The target is nuclear transport factor 2: MFVILLMFFSRLSQNLTRLYLDKATLVWNGNAVSGNDALADFFDSLPSSEFQVQTLDCQPVHEQATQGQTTLLVVTGGTVKFEGNKQRFFNQNFLLTAQATPNNDQPVWKIASDCFRFQDWSS

The starting binder is this 87-residue minibinder: SNALIKSFALSAAADMFEVFIEKHEKEGMSPEEAAEILFEYLKEAGLSIDEAYEAIKNRLKDDYSDDEFEKDMQLLKTVMKLVKKMN

This is the structural model for those sequences.
Amino acid sequence: MFVILLMFFSRLSQNLTRLYLDKATLVWNGNAVSGNDALADFFDSLPSSEFQVQTLDCQPVHEQATQGQTTLLVVTGGTVKFEGNKQRFFNQNFLLTAQATPNNDQPVWKIASDCFRFQDWSS
Amino acid sequence: SNALIKSFALSAAADMFEVFIEKHEKEGMSPEEAAEILFEYLKEAGLSIDEAYEAIKNRLKDDYSDDEFEKDMQLLKTVMKLVKKMN
């Protein structure tokens, strides 16, 4: 589901920052990228990609850990091919939060944390 | 659960449509191209056209002024009509 979104959203825009909270953090292969400006620059630096999600787990996070904020943990794994590069294995984890809206009972979901790592066997 | 995942998927459909609005205004992206992308997304996400329409409408009502909302709603109706034809 969530990786499907990223695939379709990327067909519309290279800039994925709309999907992230203003203060969200991405950890990309151990390197932190925080805030909308840095995320926008980072996403702009990436080549086009094709993801094949082979495993996906999704579960709510206990409210005790989130001070009552509705939060989903999404854990993914599979393969990705960046343009100009060989296909590689990856794992990527997200914390998604539901943002309440004052005039609408349908929340806006945003990424609070994103952790991506290549999982090559020789690495 | 399925309800939270569905809530997320509907929120995402609204995000995609708002990006389309921006692309349409700034770059002339066609409603036909948006409809193709949205149709495939809804199919893969297991969302009905009616559910997506309502979620997007509610997002536009929240995010846009009354004048902008009228214009954006016409664009939404155009795109969703095209999506229905693809079904």

All structures and binding effects described here are computed predictions, and none has been measured.

What is the likely effect of S11T+I37E? Ser11, in the binder's first helix, lies against target Trp109 and hydrogen-bonds to its backbone, while Ile37, in the second, touches target Phe8, Arg11 and Leu12.

A large loss in binding is predicted, so the starting design remains the incumbent, the best so far. Thr11 keeps the hydrogen bond and adds another to the backbone of target Pro107, but Glu37 retains only Leu12. A charge against a greasy patch is the likelier culprit, though neither substitution is tested alone.

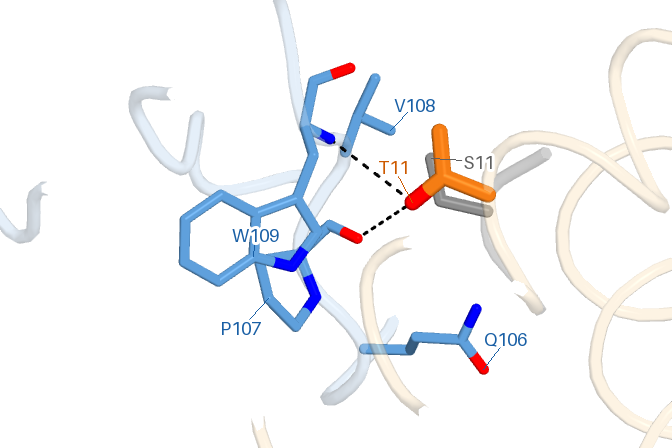
S11T, with the old side chain in gray, the new one in orange and target Gln106, Pro107, Val108 and Trp109 in blue. The close-ups each come from a single predicted structure, whose polar contacts are dashed; the discussion ignores those that don't recur across predictions.

Does L4F+E54P make a better or a worse binder? Leu4, early in the first helix, rests on target Pro60, Leu72 and Trp109. Glu54, in the third, has no lasting contact with the target.

A worse one, by prediction. Phe4 meets the same partners and Pro54 stays clear, so the contacts offer no explanation. Proline may disrupt its helix, or the ring may fit less well than leucine.

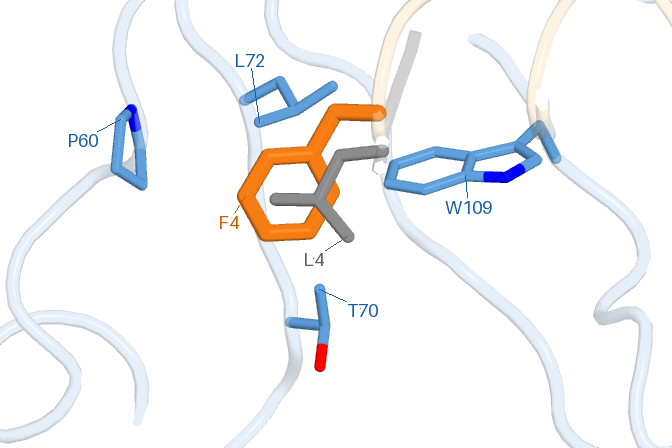
L4F beside target Pro60, Thr70, Leu72 and Trp109.

What happens to binding with A12M? The binder's Ala12, midway along the first helix, touches only target Leu5.

Predicted binding improves, and this candidate becomes the incumbent. Met12 reaches target Phe9 and Leu19, and the binder's Met16 also gains Phe9. The long, flexible side chain probably fills hydrophobic space that alanine leaves empty.

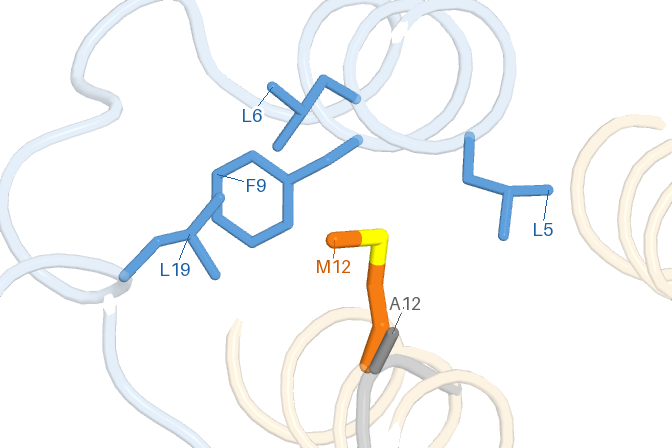
A12M among target Leu5, Leu6, Phe9 and Leu19.

Suppose A55H+D62H were present: would the binder be poorer? Both sit in its third helix, where Ala55 grazes target Gln106 and Asp62 touches target Asn103 and Asn104.

No, it is predicted to be about as good, and the incumbent stays. His55 hydrogen-bonds to Gln106, while His62 keeps only Asn104. New bonds to this polar loop may do little more than replace bonds to water.

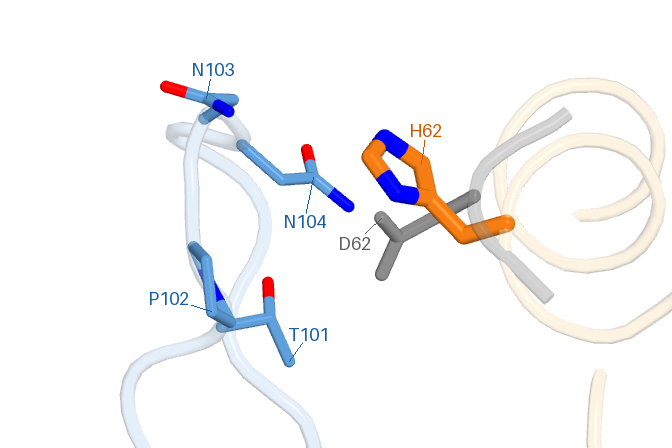
D62H beside target Thr101, Pro102, Asn103 and Asn104.

Does the F8V candidate gain or lose affinity? Phe8 of the binder's first helix sits among target Phe2, Leu5, Leu96 and Trp109.

It gains predicted affinity and takes over as the incumbent. Val8 keeps all those partners except Leu5, while the binder's Met12 picks up target Phe2 and its Asp15 meets target Arg18. A smaller hydrophobic group may let the helix settle more snugly.

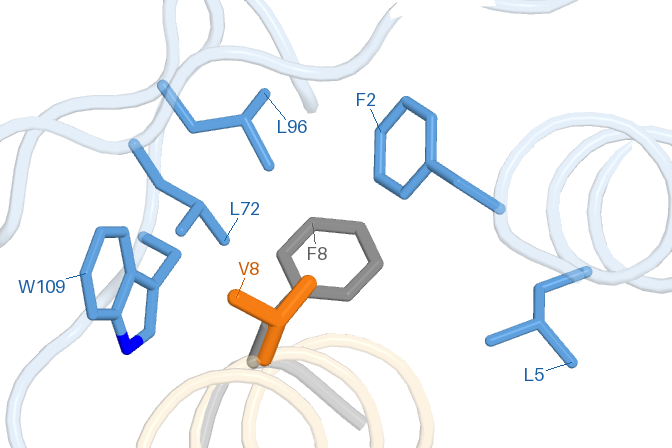
F8V among target Phe2, Leu5, Leu72, Leu96 and Trp109.

What is the likely effect of V8G+Y41F? The binder's Val8 touches target Phe2, Leu96 and Trp109, and its Tyr41, in the second helix, lies against target Leu5 and Phe8.

Binding likely weakens, so Val8 and Tyr41 stay. Phe41 preserves the tyrosine's contacts, whereas Gly8 merely brushes Trp109. Suspicion falls on glycine, which probably leaves a cavity and loosens the helix, though the missing hydroxyl could also matter.

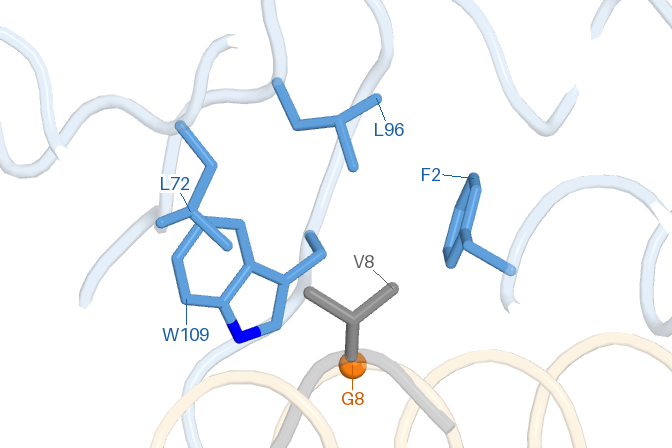
V8G with target Phe2, Leu72, Leu96 and Trp109.

Would M29W make the binder better or worse? Met29, in the loop after its first helix, touches target Leu12.

Worse, according to the prediction. Trp29 still touches Leu12, but the binder's Met16 loses both that residue and target Phe8. The rigid ring may displace a useful neighbor.

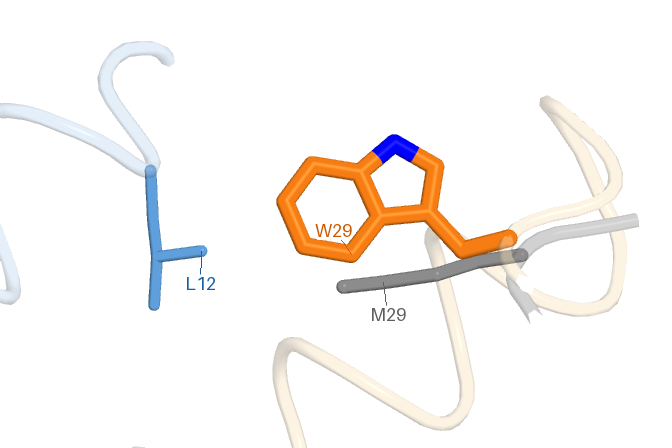
M29W next to target Leu12.

What happens to binding with S11W+R59Y? The binder's Ser11 hydrogen-bonds to the backbone of target Trp109, and Arg59, in its third helix, leans on target Val108.

Predicted binding gets much weaker. Trp11 touches target Leu19, Val108 and Trp109 but loses the hydrogen bond, and Tyr59 moves to target Gln106 and Pro107, bonding to the latter's backbone. Tryptophan may be too bulky here, although the two effects cannot be separated.

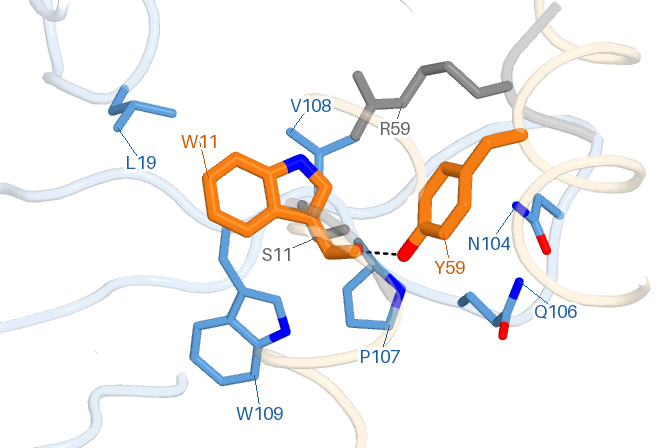
S11W+R59Y with target Leu19, Asn104, Gln106, Pro107, Val108 and Trp109.

With E40Y present, would the design bind more poorly? Glu40, in the binder's second helix, lies against target Phe8.

Yes, poorer binding is expected. Tyr40 finds no stable partner, the binder shifts on the target, and its Leu4 and Ser7 no longer nestle against target Trp109. The ring apparently cannot be accommodated in the original arrangement.

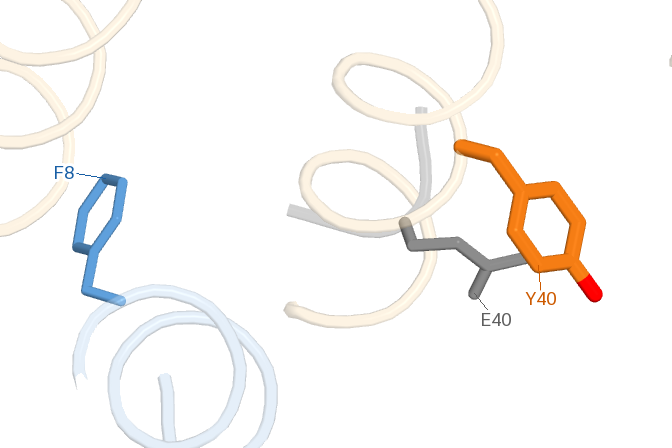
E40Y near target Phe8.

Does E18N+E44D gain or lose affinity against the incumbent? Glu18, in the binder's first helix, forms a salt bridge with target Arg18, and Glu44, in its second, touches target Ile4 and Phe8.

It loses predicted affinity. Asn18 hardly reaches the arginine, Asp44 keeps only Ile4, and the binder's Leu4 slips off target Trp109. Both replacements are shorter and less favorable in helices, so either could be responsible.

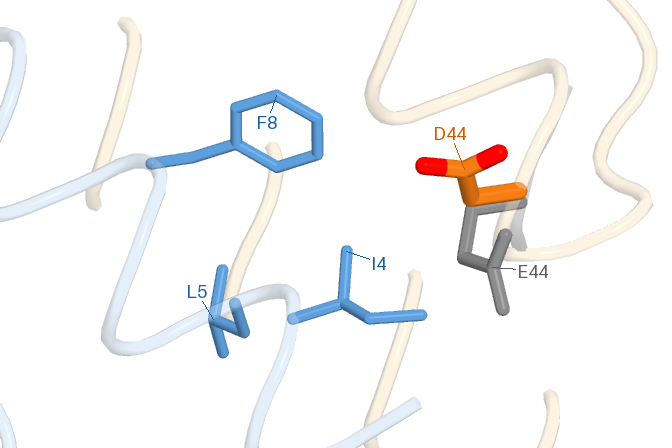
E44D beside target Ile4, Leu5 and Phe8.

What is the likely effect of L10M+E18A? In the binder's first helix, Leu10 makes no sustained target contact, and Glu18 pairs with target Arg18.

Likely no real change, and the incumbent stands. Met10 skims target Gln106, and Ala18 gives up the salt bridge. Unless methionine compensates, that bridge seems dispensable, which suggests that the previous candidate suffered from Asp44 or from asparagine itself.

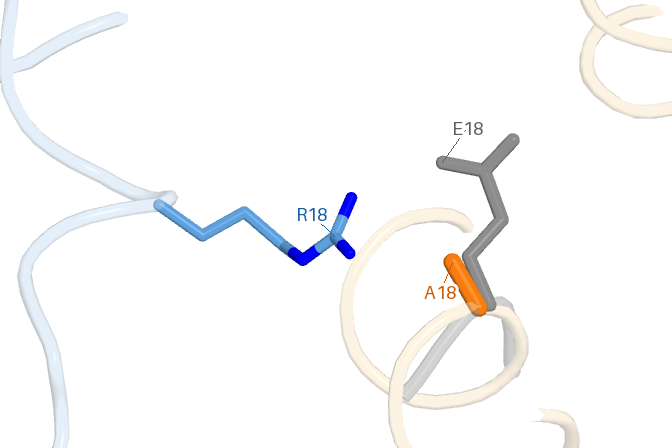
E18A opposite target Arg18.

Is M12A+D15Q a better or a worse binder? In the incumbent's first helix, Met12 touches target Phe2, Leu5 and Leu6, and Asp15 touches target Arg18 and Leu19.

It is predicted to be worse. Ala12 reaches only Leu5, while Gln15 keeps Leu19, loses Arg18 and hydrogen-bonds to the backbone of target Trp109. Undoing the earlier gain at position 12 could account for this, though glutamine may contribute.

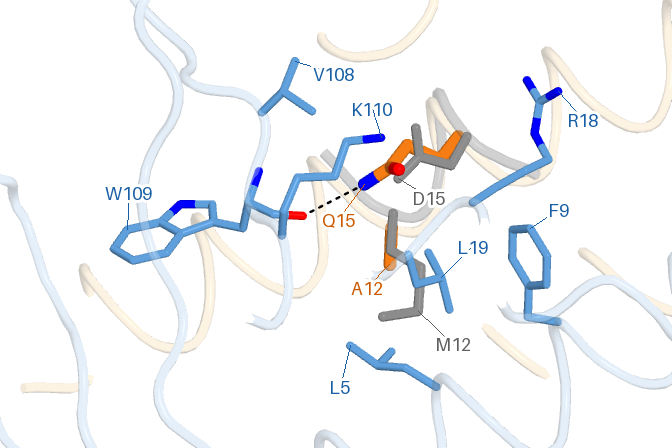
M12A+D15Q with target Leu5, Phe9, Arg18, Leu19, Val108, Trp109 and Lys110.

What happens to binding with D15L alone? The binder's Asp15 lies against target Arg18 and Leu19.

Modelled binding gets weaker. Leu15 keeps both partners and adds target Phe9, but the binder's Met12 loses target Phe2 and Leu6, and Glu18 loses its salt bridge. Leucine may crowd the methionine, and it also removes a negative charge beside the target's arginine.

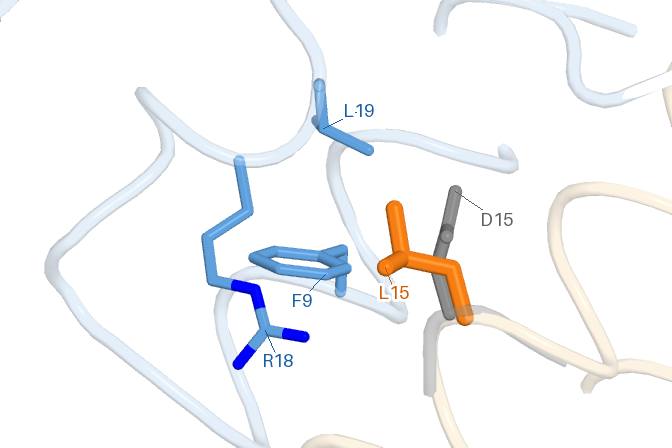
D15L among target Phe9, Arg18 and Leu19.

Suppose I5M+F39Y were introduced: would the binder be poorer? Ile5, in its first helix, touches target Cys58, while Phe39, in its second, has no regular contact with the target.

No, it is predicted to be better, and both substitutions enter the incumbent. Met5 keeps Cys58 and extends to target Phe2 and Leu72, while Tyr39 stays out of the interface. Methionine's longer reach is a plausible cause, but an indirect benefit from tyrosine cannot be excluded.

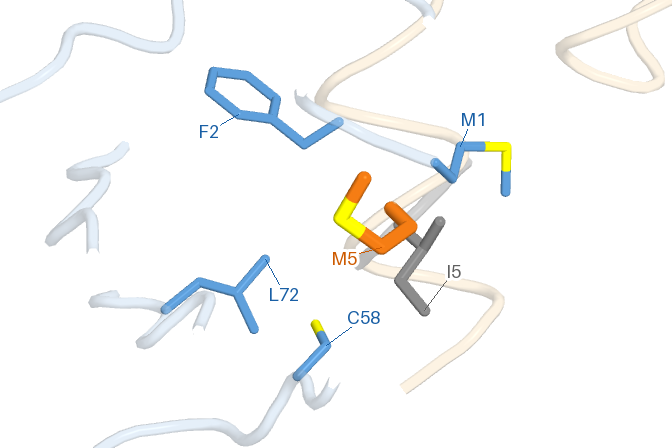
I5M among target Met1, Phe2, Cys58 and Leu72.

Does the E40A candidate gain or lose affinity? The incumbent's Glu40 touches target Phe8 and now also forms a salt bridge with target Arg11.

Neither: predicted affinity is conserved, and Glu40 stays. Ala40 keeps the contact with Phe8 without the bridge. Taken with the tyrosine result, this suggests that avoiding bulk matters more here than charge.

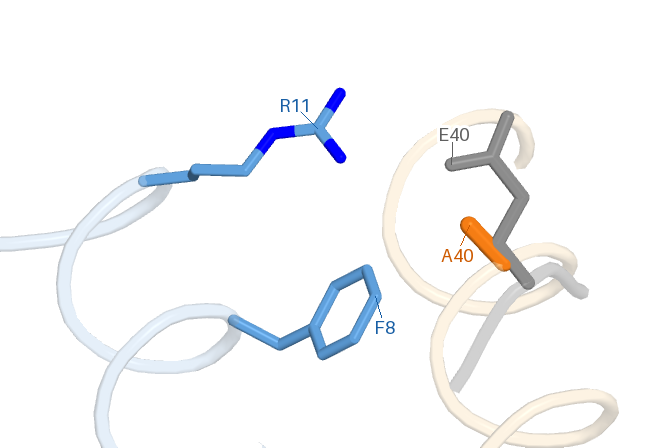
E40A beside target Phe8 and Arg11.

What is the likely effect of S7G? Ser7, in the binder's first helix, rests against target Trp109 and hydrogen-bonds to it.

Little change is expected, so the incumbent is kept. Gly7 scarcely meets Trp109, while the binder's Ser1 gains a hydrogen bond to the backbone of target Cys58. Either the lost bond is worth little or the new one offsets it.

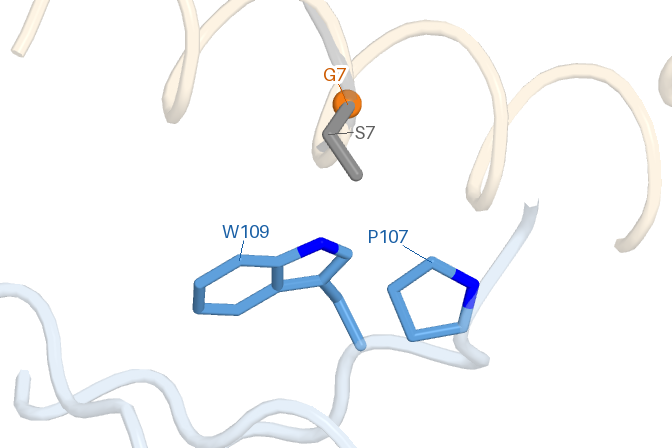
S7G near target Pro107 and Trp109.

Does M16W turn this into a better or a worse binder? Met16, in the binder's first helix, sits among target Phe8, Phe9 and Leu12.

A worse one is predicted. Trp16 has the same partners, but the binder's Met12 trades target Phe9 for Leu19, and its Ile37 loses target Leu12. As at position 29, tryptophan seems to disturb the packing around it.

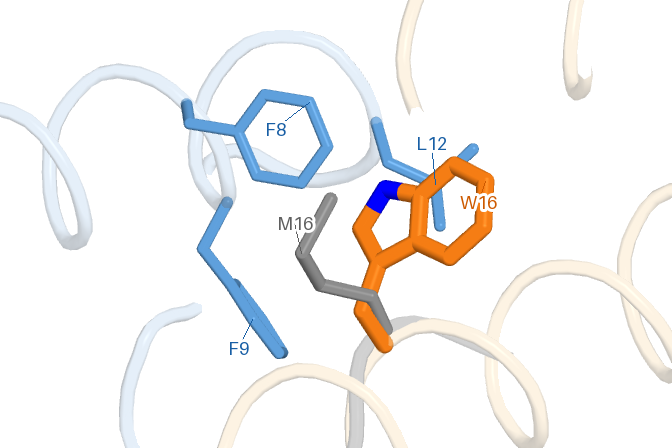
M16W among target Phe8, Phe9 and Leu12.

What happens to binding with M12E? The incumbent's Met12 is surrounded by target Phe2, Leu5, Leu6 and Phe9.

Predicted binding falls sharply. Glu12 loses all these partners, instead touching target Val3 and hydrogen-bonding to the backbone of target Ile4. The binder's Met16, Val19 and Met29 lose hydrophobic contacts too. The cost of burying a charge probably forces this region to rearrange.

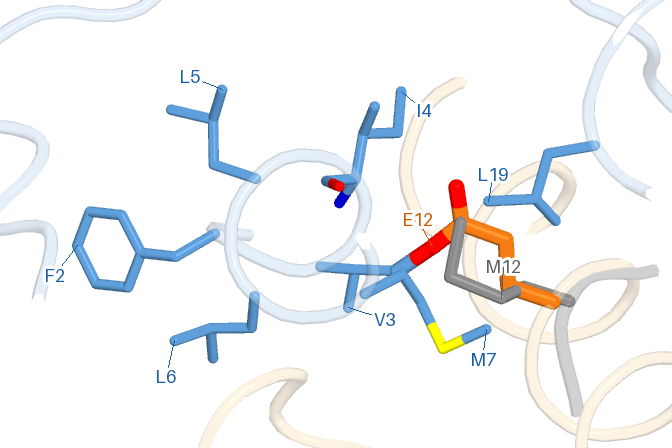
M12E with target Phe2, Val3, Ile4, Leu5, Leu6, Met7 and Leu19.

If M12F were present, would the binder be poorer? It replaces that same methionine, lying against target Phe2, Leu5, Leu6 and Phe9.

No, it is predicted to be about as good, and Met12 stays. Phe12 keeps Phe2 and Leu6 and exchanges the others for target Leu19 and Trp109. The site appears to need a sizeable hydrophobic group, without insisting on one shape.

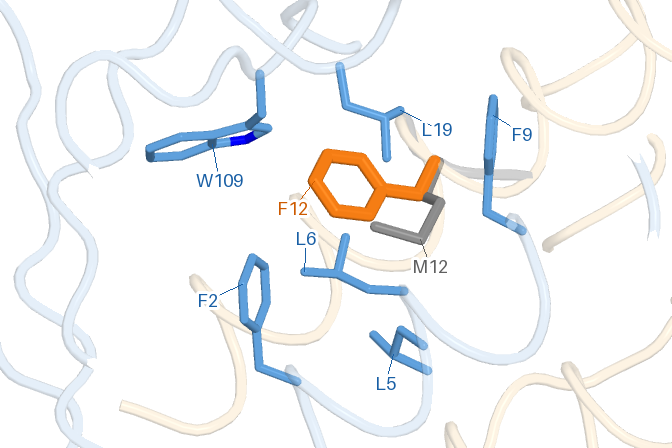
M12F among target Phe2, Leu5, Leu6, Phe9, Leu19 and Trp109.

The best design overall carries I5M+F8V+A12M+F39Y and is predicted to bind far better than the start, with a confidently modelled interface: SNALMKSVALSMAADMFEVFIEKHEKEGMSPEEAAEILYEYLKEAGLSIDEAYEAIKNRLKDDYSDDEFEKDMQLLKTVMKLVKKMN

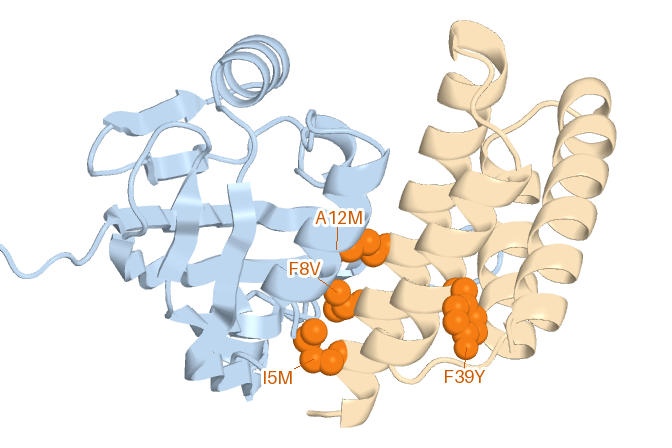
The final complex, with the target in pale blue, the binder in pale orange and the side chains that differ from the start as orange spheres.

For this target, the predictions favor a helix with well-fitted hydrophobic side chains along one face. Binder Leu4 and Met5 cover target Cys58, Pro60 and Leu72. Position 8, facing target Phe2, Leu96 and Trp109, does best with compact valine, while position 12, against the target's N-terminal helix, needs something larger, such as methionine or phenylalanine. Around target Phe8, Phe9 and Leu12, flexible methionines at binder positions 16 and 29 are preferred to tryptophan.

Among polar residues, the predictions favor keeping Asp15 near target Arg18 and Leu19. Ser11, bonded to the backbone of target Trp109, is also a prudent choice, as are Ile37 and Glu44, though each was changed only alongside another substitution. The salt bridges from binder positions 18 and 40 seem optional, and extra hydrogen bonds to target Gln106 bring no evident gain. The things to avoid are a charge at position 12, bulky rings at 16, 29 and 40, and probably glycine at 8.